Scientist: What stands out on this target, the lasso peptide biosynthesis B2 protein from Hyphomicrobiales, is a cysteine in a helix, with a histidine on a strand close by. I have two sequences to work from.
Target: MRAAALARRRSASDWRLFTEAAATIVICRLSLRRRDFTKTGAWAVRPTRRVGAAPVERLVWAVEAAARRLGGVTCLCKALALQRMMTRAGHVSELRIGVDKSGGALLAHAWLVHDGAALVGGPEAAGYTVLAAWRSDRSEDEWRFS
Starting binder: MLSKKSFLEKVKKIFKDSKDGEKDLEFIEKLALFMDEEEMEKLLKMLEKNKKDTKKTIFDFLHKLFMQNPSV

Folding the sequences together gives this model.
Amino acid sequence: MRAAALARRRSASDWRLFTEAAATIVICRLSLRRRDFTKTGAWAVRPTRRVGAAPVERLVWAVEAAARRLGGVTCLCKALALQRMMTRAGHVSELRIGVDKSGGALLAHAWLVHDGAALVGGPEAAGYTVLAAWRSDRSEDEWRFS
Amino acid sequence: MLSKKSFLEKVKKIFKDSKDGEKDLEFIEKLALFMDEEEMEKLLKMLEKNKKDTKKTIFDFLHKLFMQNPSV
């Protein structure tokens, strides 16, 4: 009853954002599993019919909440899913990819930046050296390595 | 056995015929600063196996690095 009561207090738009985030994450996960990284990146920034103007903070909430429920969602998948949702809502974003070797194994991390603030994956980004960055307001070729 | 210099020379040859080779080489040069011999050999073998689509090969290599990193 408590979970159902809390869900009733949220607006219909919050429920739709959560559902959209979950669907977007699933699409990204499947596309990345099929090794369609370039196509997934292009899709994330491709202009579409705008689906409202939800604030960035609500989009971040929706993606993080959905990712917690789904489990096993990589930083790359979260960042791409958020970028897609931000593009649909009319927000500009920059995807960054960095690497780190300080722990012995070469690791990659991905996060999204908006108005100079790191969104999903931001706290972990401090240990990584940025190798590539792509903005959603640029041509599809700019989703390539820099 | 494989030096960084030898690695980059071989990658340059592969990317000379590639559509976006200059940008891809620049990325590989940056990435190589963090790679050991085993990692360089692995990437070079992947690039030599699929010379037709070097960008897909680079993405495949990066994807492995993301999968090695716990999500959080």
């Amino acid at each position: 009853m408590r979970a159902a009561a809390l869900a009733r207090r949220r607006s219909a738009s919050d429920w739709r954002l959560f559902t959209e985030a979950a669907a977007t994450i699933v699409i990204c996960r499947l596309s990345l599993r099929r090794r369609d990284f370039t196509k997934t990146g292009a899709w994330a920034v491709r202009p579409t019919r705008r689906v409202g103007a939800a604030p960035v903070e609500r989009l971040v909430w929706a993606v993080e909440a959905a990712a917690r429920r789904l489990g096993g969602v990589t930083c790359l998948c979260k960042a791409l899913a958020l970028q897609r949702m931000m593009t649909r809502a009319g927000h500009v974003s920059e995807l960054r990819i960095g690497v780190d070797k300080s722990g012995g194994a070469l690791l990659a991390h991905a996060w999204l930046v908006h108005d100079g603030a790191a969104l999903v994956g931001g706290p972990e980004a401090a240990g990584y050296t940025v190798l590539a960055a792509w903005r959603s307001d640029r041509s599809e070729d700019e989703w390539r390595f820099s | 056995m494989l030096s960084k210099k030898s690695f980059l020379e071989k990658v340059k040859k592969i990317f000379k015929d590639s559509k976006d080779g200059e940008k891809d080489l620049e990325f590989i040069e940056k990435l190589a600063l963090f790679m050991d011999e085993e990692e360089m050999e692995k990437l070079l073998k992947m690039l030599e196996k699929n010379k037709k689509d070097t960008k897909k090969t680079i993405f495949d290599f990066l994807h492995k690095l993301f999968m090695q990193n716990p999500s959080v």
How does the starting binder sit there?

Colleague: Its helix 4 covers that spot: the binder's Phe66 rests on the target's Cys75, Leu76 and His109. Helix 2 lays Phe27, Leu31 and Phe34 along the target's strands, while Asp36 and Glu39 form salt bridges with the target's Lys101. All of this is computed: the structures are models, and each verdict I give sums up how a prediction model sees the interface, not a laboratory finding.

Scientist: The first step combines Leu31 to Met, Glu39 to Asp, Leu62 to Val and His63 to Leu. Could you give me your best estimate of whether they strengthen, weaken or preserve binding?

Colleague: They weaken it greatly, by this estimate, so the starting design stands. On helix 2, Met31 keeps the target's Leu131 but loses Val99. On helix 3, Asp39 keeps both the salt bridge to Lys101 and its contact with Leu106. On helix 4, Leu63 still only grazes the target, and Val62 loses Leu62's faint touch on Ala108 and Phe145, probably because it is smaller. Asp60 also loses its salt bridge to the target's Arg35. None of this clearly explains so large a drop.

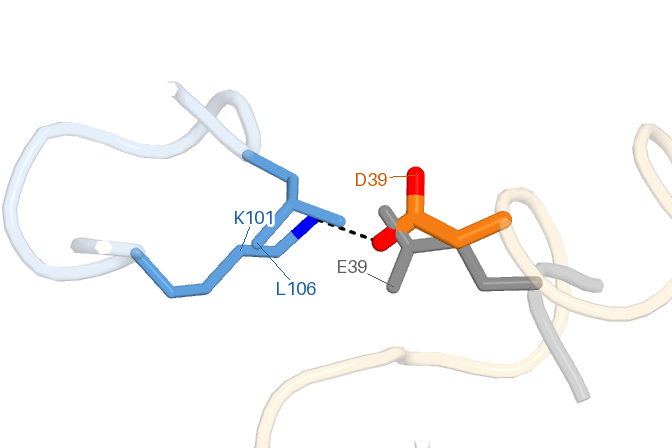
Close-up of Glu39 to Asp in gray and orange, the old and new side chains, with the target's Lys101 and Leu106 in blue. The close-ups each come from a single predicted structure, whose polar contacts are dashed; the discussion ignores those that don't recur across predictions.

Scientist: What verdict would you give Phe27 to Met, Glu39 to Asp, Leu65 to Val and Phe66 to Ile, made together on the starting design?

Colleague: Favourable; predicted binding goes up, and all four mutations carry forward. Met27 keeps the target's Phe145 but gives up Leu131 and Ala132. Asp39 keeps Leu106 and loses the salt bridge to Lys101. On helix 4, Val65 holds Leu106 and Ala108 and adds Leu107, while Ile66 keeps Cys75, Leu76 and Ala108 but drops Ile97, His109 and Ala110. The whole binder shifts, bringing Leu31 onto Leu106. Perhaps the smaller side chains at 65 and 66 allow that shift, though nothing here separates the four.

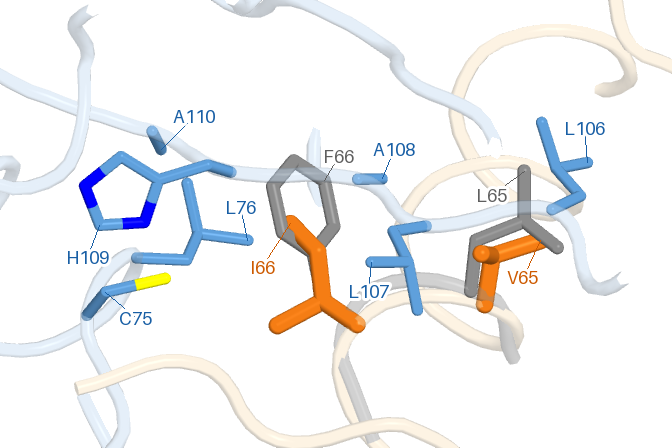
Close-up of Phe66 to Ile and Leu65 to Val, with the target's Cys75, Leu76, Leu106, Leu107, Ala108, His109 and Ala110.

Scientist: Next come Ser6 to Lys, His63 to Glu, Ser71 to Asn and Val72 to Gln. May I ask whether this variant binds less or more avidly than the best design so far?

Colleague: About equally avidly, as predicted, so it isn't carried forward. Position 6, on helix 1, touches nothing on the target before or after. Glu63 keeps Leu76 but loses Leu32, and Asn71 loses a faint touch on Cys75 and Tyr128. In the tail, Gln72 gains the target's Thr74, where Val72 had no contact. Lys56 loses its salt bridge with the target's Asp36. My inference is that these small changes roughly cancel.

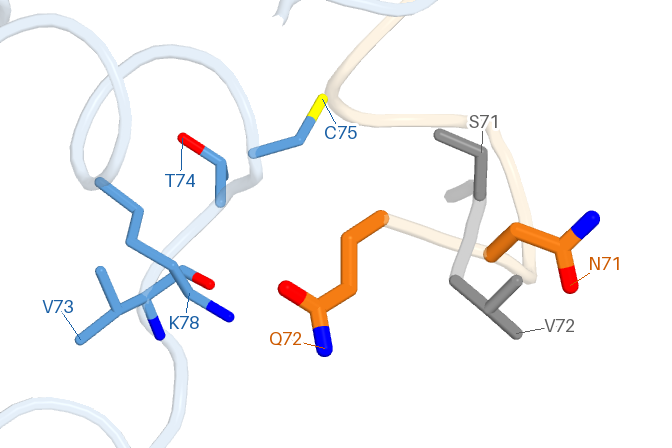
Close-up of Val72 to Gln and Ser71 to Asn, the old binder laid onto the new pose, with the target's Val73, Thr74, Cys75 and Lys78.

Scientist: True or false: with Glu26 to Asp, Phe34 to Tyr, Phe61 to Leu and Val72 to Ile, the variant binds less tightly than the best design so far?

Colleague: True, it is predicted to bind less tightly, and it is set aside. Tyr34 keeps Val99, Asp100 and Thr129 on the target's strands and even adds a hydrogen bond to Thr129. Helix 4 fares less well: Phe61 rested on the target's Leu106, and Leu61 doesn't reach it, plausibly because it is smaller. Asp39 loses Leu106 too. Asp26 gives up a faint touch on Phe145, and Ile72 merely grazes Val73 and Glu124.

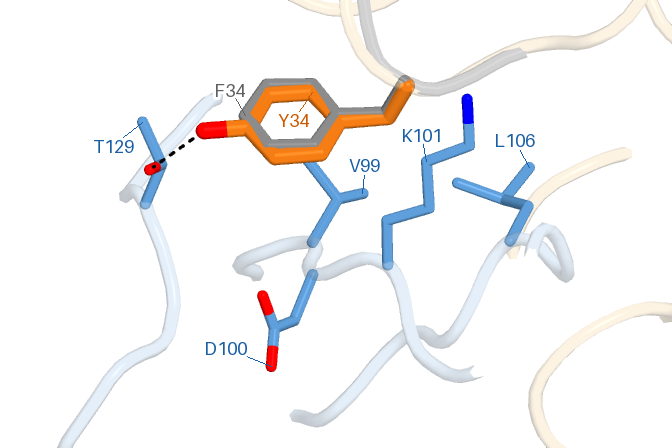
Close-up of Phe34 to Tyr, with the target's Val99, Asp100, Lys101, Leu106 and Thr129.

Scientist: What's the effect of Glu26 to Lys, Val65 to Ile, Ile66 to Phe and Val72 to Gln?

Colleague: Negative, by prediction, so the best design so far is unchanged. Yet Phe66 regains the target's Ile97, His109 and Ala110 while keeping Cys75, Leu76 and Ala108, and Ile65 touches the same three residues as Val65. Lys26 loses the graze on Phe145, Gln72 only brushes Glu124, and His63 comes off Leu76. The contacts don't explain the loss; extra bulk at 65 and 66 may fit poorly.

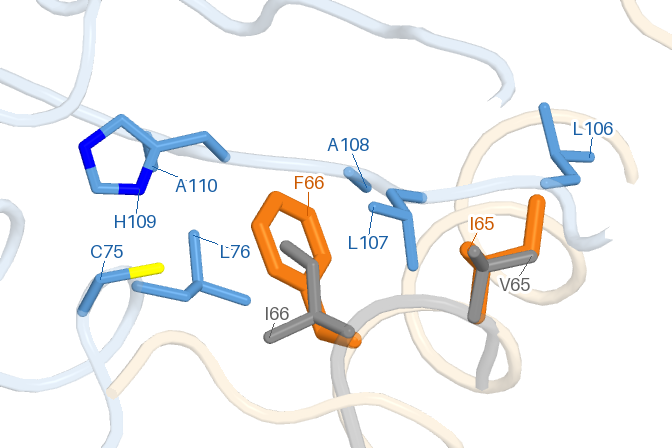
Close-up of Ile66 to Phe and Val65 to Ile, with the target's Cys75, Leu76, Leu106, Leu107, Ala108, His109 and Ala110.

Scientist: Could you estimate whether Glu26 to Tyr, Phe34 to Ile, Leu62 to Tyr and Ser71 to Asp strengthen, weaken or preserve binding?

Colleague: They weaken it greatly, by this estimate, and are dropped. Tyr62 looks rich: it keeps the target's Leu131, adds Phe37, Ile97, Gly98, Val99 and Ala108, and its side chain hydrogen-bonds to the backbone of Gly98 and His109. Tyr26 settles on Phe145, and Asp36 and Asp39 both pair with Lys101. But Ile34 loses Val99 and Asp100, Leu31 loses Leu106, and Phe59 loses Ala132. Perhaps the much larger Tyr62 displaces its neighbours. Asp71 contacts nothing.

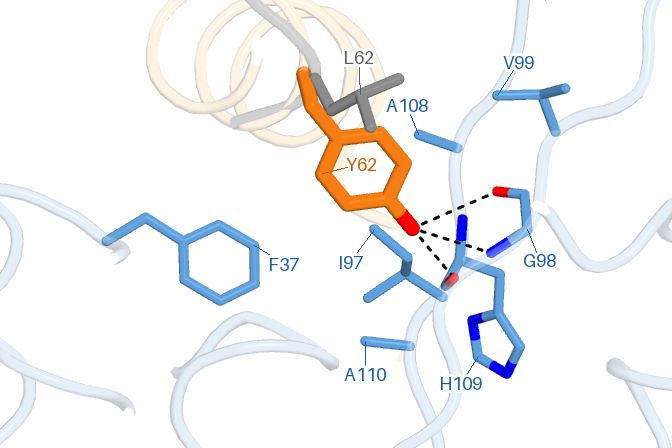
Close-up of Leu62 to Tyr, with the target's Phe37, Ile97, Gly98, Val99, Ala108, His109 and Ala110.

Scientist: What verdict would you give Met27 to Lys, Lys30 to Leu, Phe34 to Met and Met35 to Trp?

Colleague: Unfavourable; predicted binding goes down sharply, and the best design so far holds. The model can't place this variant with confidence, so only the old contacts can be read. Met27 sat on the target's Phe145, Phe34 on Val99, Asp100 and Thr129, and Met35, in the loop, brushed Lys101 and Leu106. Lys30 lay on Thr129 and Leu131, its side chain hydrogen-bonding to the backbone of Val130 and Ser146. Leu30 cannot make those bonds, which is a likely part of the trouble.

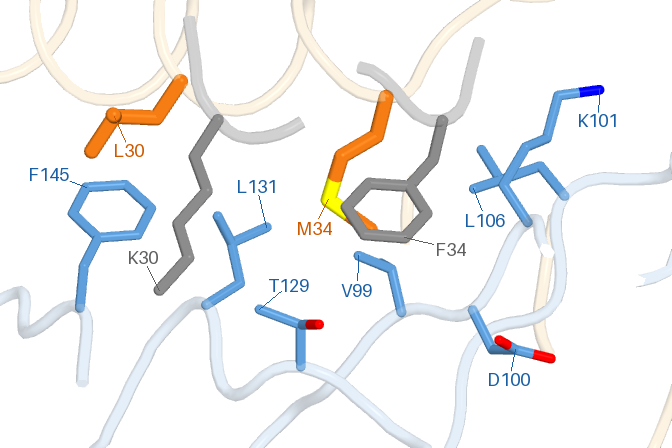
Close-up of Phe34 to Met and Lys30 to Leu, with the target's Val99, Asp100, Lys101, Leu106, Thr129, Leu131 and Phe145.

Scientist: Now Asp20 to Glu, Asp24 to Leu, Lys49 to Glu and Val72 to Gln. Does this variant bind less or more avidly than the best design so far?

Colleague: More avidly, as predicted, and all four mutations carry forward. Asp24, on helix 2, touched nothing; Leu24 rests on the target's Phe145, a sensible match of hydrophobic with aromatic, I infer. Gln72 now reaches Cys75. Positions 20 and 49 make no target contact either way. Elsewhere Met27 regains Leu131, and Lys55 and Phe59 reach Thr38. No single mutation can claim the gain.

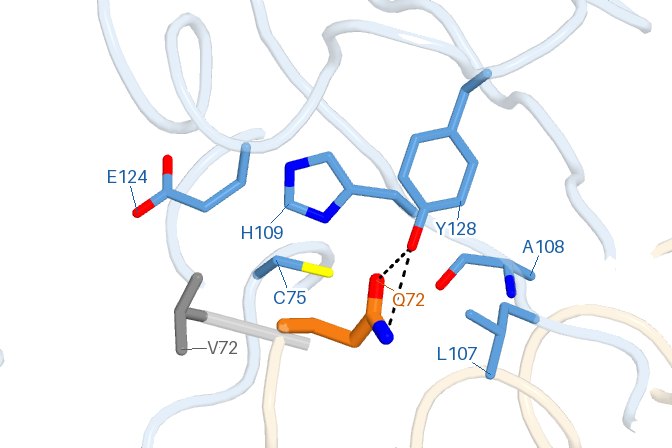
Close-up of Val72 to Gln, with the target's Cys75, Leu107, Ala108, His109, Glu124 and Tyr128.

Scientist: True or false: Met27 to Ser, Lys30 to Leu, Phe34 to Glu and Asp39 to Phe make a variant that binds less tightly than the best design so far?

Colleague: True, it is predicted to bind far less tightly, and it goes no further. Ser27 keeps Phe145, and its side chain hydrogen-bonds to the backbone of Leu131 and Ser146. Leu30 keeps only Thr129, losing both of lysine's hydrogen bonds. Glu34 bonds to the backbone of Lys101 but leaves Thr129 and brings its negative charge near the target's Asp100, a probable penalty. Phe39 still covers Leu106.

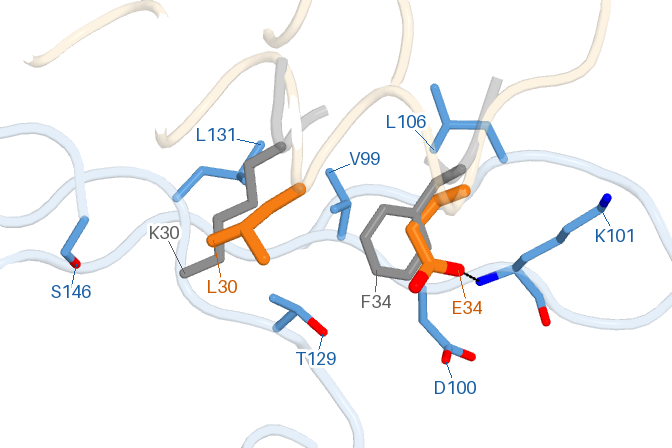
Close-up of Phe34 to Glu and Lys30 to Leu, with the target's Val99, Asp100, Lys101, Leu106, Thr129, Leu131 and Ser146.

Scientist: And the effect of Glu20 to Leu, Lys30 to Tyr, Leu62 to Ile and Ile66 to Val?

Colleague: Negative, and strongly so by prediction; nothing is kept. Tyr30 still lies on the target's Thr129, Leu131 and Ser146 but loses the hydrogen bonds to the backbone of Val130 and Ser146. Val66 keeps Ala108 alone, losing Cys75, Leu76 and His109, presumably because it is smaller than isoleucine. Ile62 stays on Leu131, and Leu20 touches nothing.

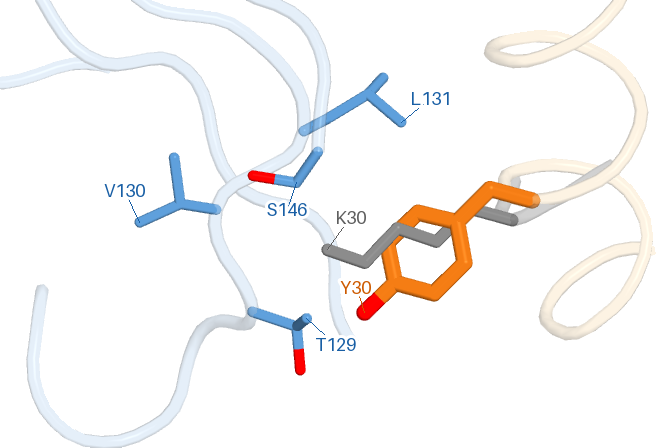
Close-up of Lys30 to Tyr, with the target's Thr129, Val130, Leu131 and Ser146.

Scientist: Would Lys55 to Ala, Lys56 to Gln, Phe59 to Asp and Gln72 to Met strengthen, weaken or preserve binding, by your best estimate?

Colleague: Weaken it greatly, by this estimate, so the best design so far stays. No reliable placement emerges. Beforehand, Lys55 touched the target's Thr38, Lys56 its Asp36, Gln72 its Cys75, and Phe59 its Phe37, Thr38 and Ala132. A charged aspartate is likely a poor partner for Phe37 and Ala132, though the other three mutations may share the blame.

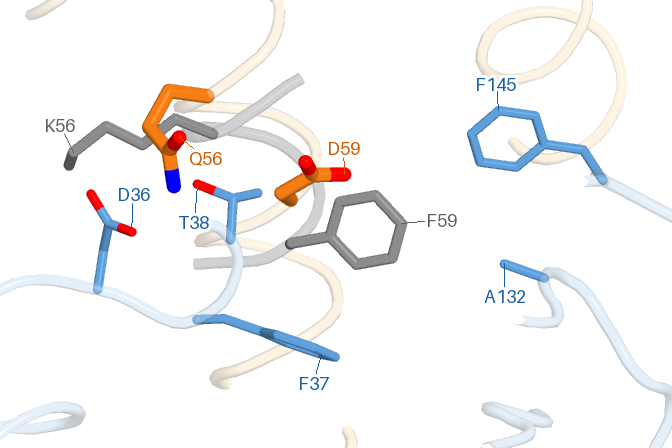
Close-up of Phe59 to Asp and Lys56 to Gln, the variant laid onto the earlier design's pose, with the target's Asp36, Phe37, Thr38, Ala132 and Phe145.

Scientist: What verdict for Phe15 to Val, His63 to Asn, Val65 to Ile and Ile66 to Phe?

Colleague: Unfavourable; predicted binding goes down sharply, and the variant is left behind. Phe66 adds the target's Ile97 and Ala110, and Ile65 keeps its contacts. Asn63 trades Leu32 and Leu76 for a side-chain hydrogen bond to the backbone of Leu32. Position 15, in a loop, never touches the target. Met27 gains Trp143, but Lys30 loses Ser146 and Asp39 loses Leu106. As before, bulk at 65 and 66 may fit badly, but the contacts don't account for the size of the fall.

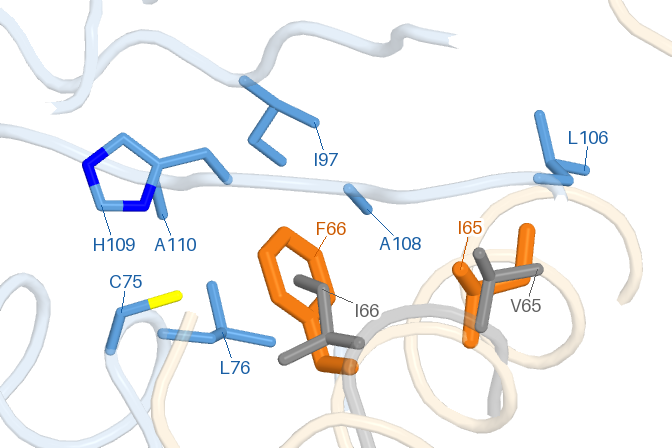
Close-up of Ile66 to Phe and Val65 to Ile, with the target's Cys75, Leu76, Ile97, Leu106, Ala108, His109 and Ala110.

Scientist: Lys23 to Arg, Phe59 to Tyr, Phe61 to Asn and Leu62 to Phe: is that variant less or more avid than the best design so far?

Colleague: Far less avid, as predicted, and it is discarded. Again the model settles on no trustworthy placement. The residues replaced had covered the target's Phe145 (Lys23), Phe37, Thr38 and Ala132 (Phe59), Leu106 (Phe61) and Leu131 (Leu62). Polar Asn61 is probably a weak substitute against Leu106, but the four can't be separated.

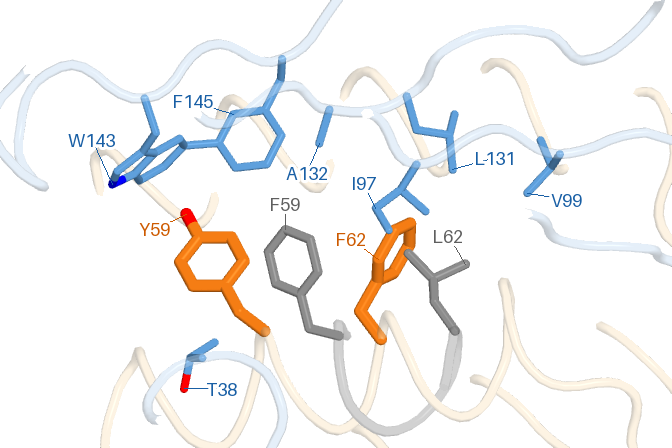
Close-up of Phe59 to Tyr and Leu62 to Phe, the variant laid onto the earlier design's pose, with the target's Thr38, Ile97, Val99, Leu131, Ala132, Trp143 and Phe145.

Scientist: True or false: Lys23 to Glu, Lys30 to Met, Phe34 to Leu and Ile66 to Val give a variant that binds less tightly than the best design so far?

Colleague: True, it is predicted to bind far less tightly, so no change is kept. Glu23 loses the target's Phe145. Met30 only grazes the strand and, lacking lysine's charged group, can't restore the hydrogen bonds, which likely hurts. Leu34 keeps Val99 but swaps Asp100 and Thr129 for Lys101. Val66 again holds only Ala108. New salt bridges from Asp36 and Asp39 to Lys101 don't rescue it.

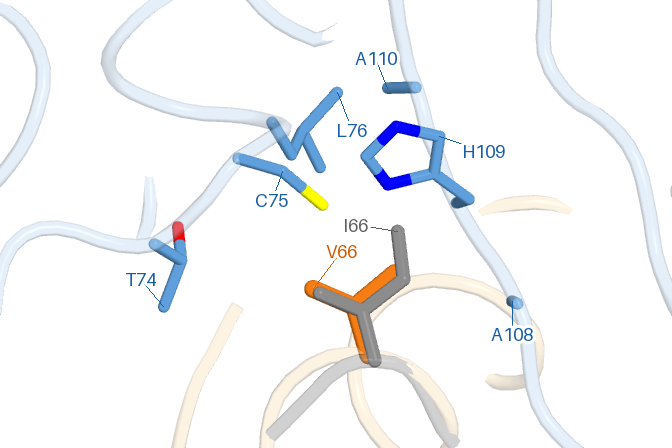
Close-up of Ile66 to Val, with the target's Thr74, Cys75, Leu76, Ala108, His109 and Ala110.

Scientist: What do Leu31 to Arg, Met35 to Ile, Asp39 to Ser and Lys56 to Phe do to binding?

Colleague: Negative, strongly so by prediction, and the best design so far remains. The variant has no dependable placement. Leu31 had sat among the target's Val99, Leu106 and Leu131, where arginine's charge is probably unwelcome. Asp39 had touched Leu106, Lys56 had touched Asp36, and Met35 had barely met the target.

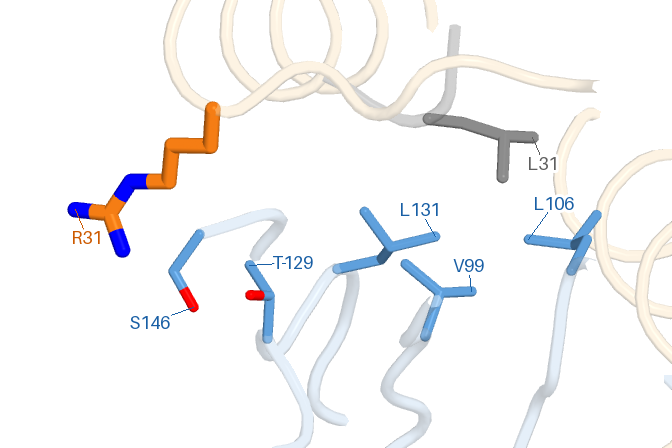
Close-up of Leu31 to Arg, the variant laid onto the earlier design's pose, with the target's Val99, Leu106, Thr129, Leu131 and Ser146.

Scientist: Could you estimate whether Thr54 to Pro, His63 to Asn, Val65 to Ile and Ile66 to Phe strengthen, weaken or preserve binding?

Colleague: They weaken it greatly, by this estimate, and aren't adopted. Thr54, on helix 4, has no target contact, and neither does Pro54, though proline can strain a helix. The other three mutations also lost ground alongside Phe15 to Val, so proline need not be the cause. Phe66 again gains Ile97 and Ala110, Ile65 changes nothing, and Asn63 again swaps its packing for a bond to Leu32's backbone. Lys30 loses Thr129.

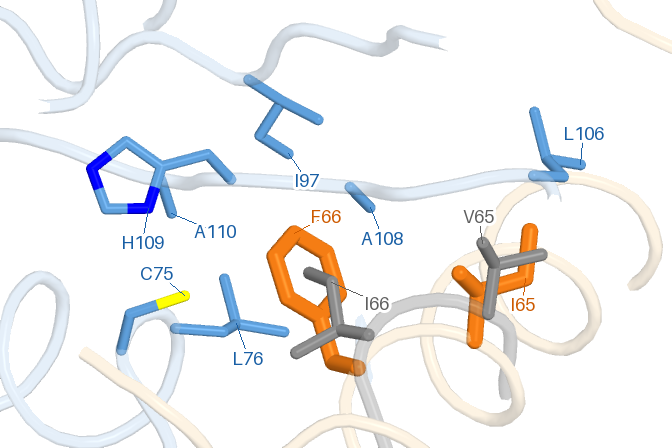
Close-up of Ile66 to Phe and Val65 to Ile, with the target's Cys75, Leu76, Ile97, Leu106, Ala108, His109 and Ala110.

Scientist: What verdict would you give Lys23 to Arg, Leu24 to Tyr, Leu31 to Tyr and Phe59 to Tyr?

Colleague: Unfavourable; predicted binding goes down sharply, and the variant is not kept. Tyr24 stays on the target's Phe145, and Tyr31 keeps Val99, Leu106 and Leu131. Tyr59 loses Ala132 but gains Trp143 and Phe145. Arg23 leaves Phe145 for a side-chain hydrogen bond to the backbone of Trp143. Meanwhile Lys30 loses Thr129 and Leu131. Perhaps the added size and polarity of three tyrosines disturb the fit; the contacts alone don't settle it.

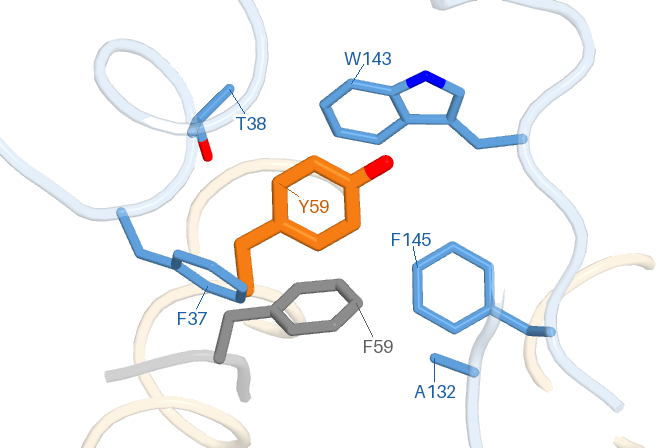
Close-up of Phe59 to Tyr, with the target's Phe37, Thr38, Ala132, Trp143 and Phe145.

Scientist: So which design leads overall?

Colleague: The one that gained Glu20, Leu24, Glu49 and Gln72 on top of Met27, Asp39, Val65 and Ile66. It is predicted to bind far better than the starting design, with a confidently modelled interface.
Final binder: MLSKKSFLEKVKKIFKDSKEGEKLLEMIEKLALFMDEEDMEKLLKMLEENKKDTKKTIFDFLHKVIMQNPSQ

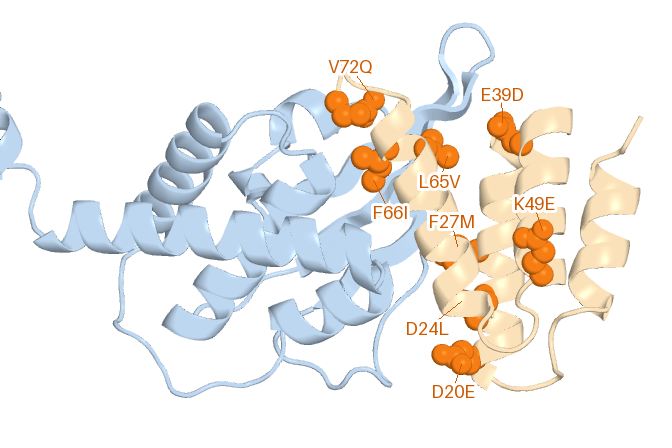
The whole final complex, target pale blue and binder pale orange, with the side chains that differ from the start as orange spheres.

Scientist: What does this target want from a binder, then?

Colleague: The predictions favor a mostly hydrophobic face with one well-placed lysine. On helix 2, that means leucine at 31 against Val99, Leu106 and Leu131, and phenylalanine at 34 against Val99, Asp100 and Thr129; every replacement tried at either came with a loss. Lys30 belongs beside them, bonding to the backbone of Val130 and Ser146: leucine, tyrosine and methionine all accompanied large drops. Met27 and Leu24 suit Phe145.

On helix 4, keep Phe59 over Phe37, Thr38 and Ala132, Phe61 on Leu106, and Leu62 on Leu131. Near Cys75, medium size looks best: Val65 with Ile66. Variants pairing Ile65 with Phe66 lost despite wider contact, and those with Val66 lost contact and ranking alike.

Avoid charge at 31, 34 and 59, and don't count on extra contacts or salt bridges to Lys101 to raise predicted binding. Position 63 looks more tolerant, since glutamate there came with no overall change, and Gln72 appeared in better, equal and worse variants. Because mutations always came in fours, these are leanings about positions, not proof for any single one.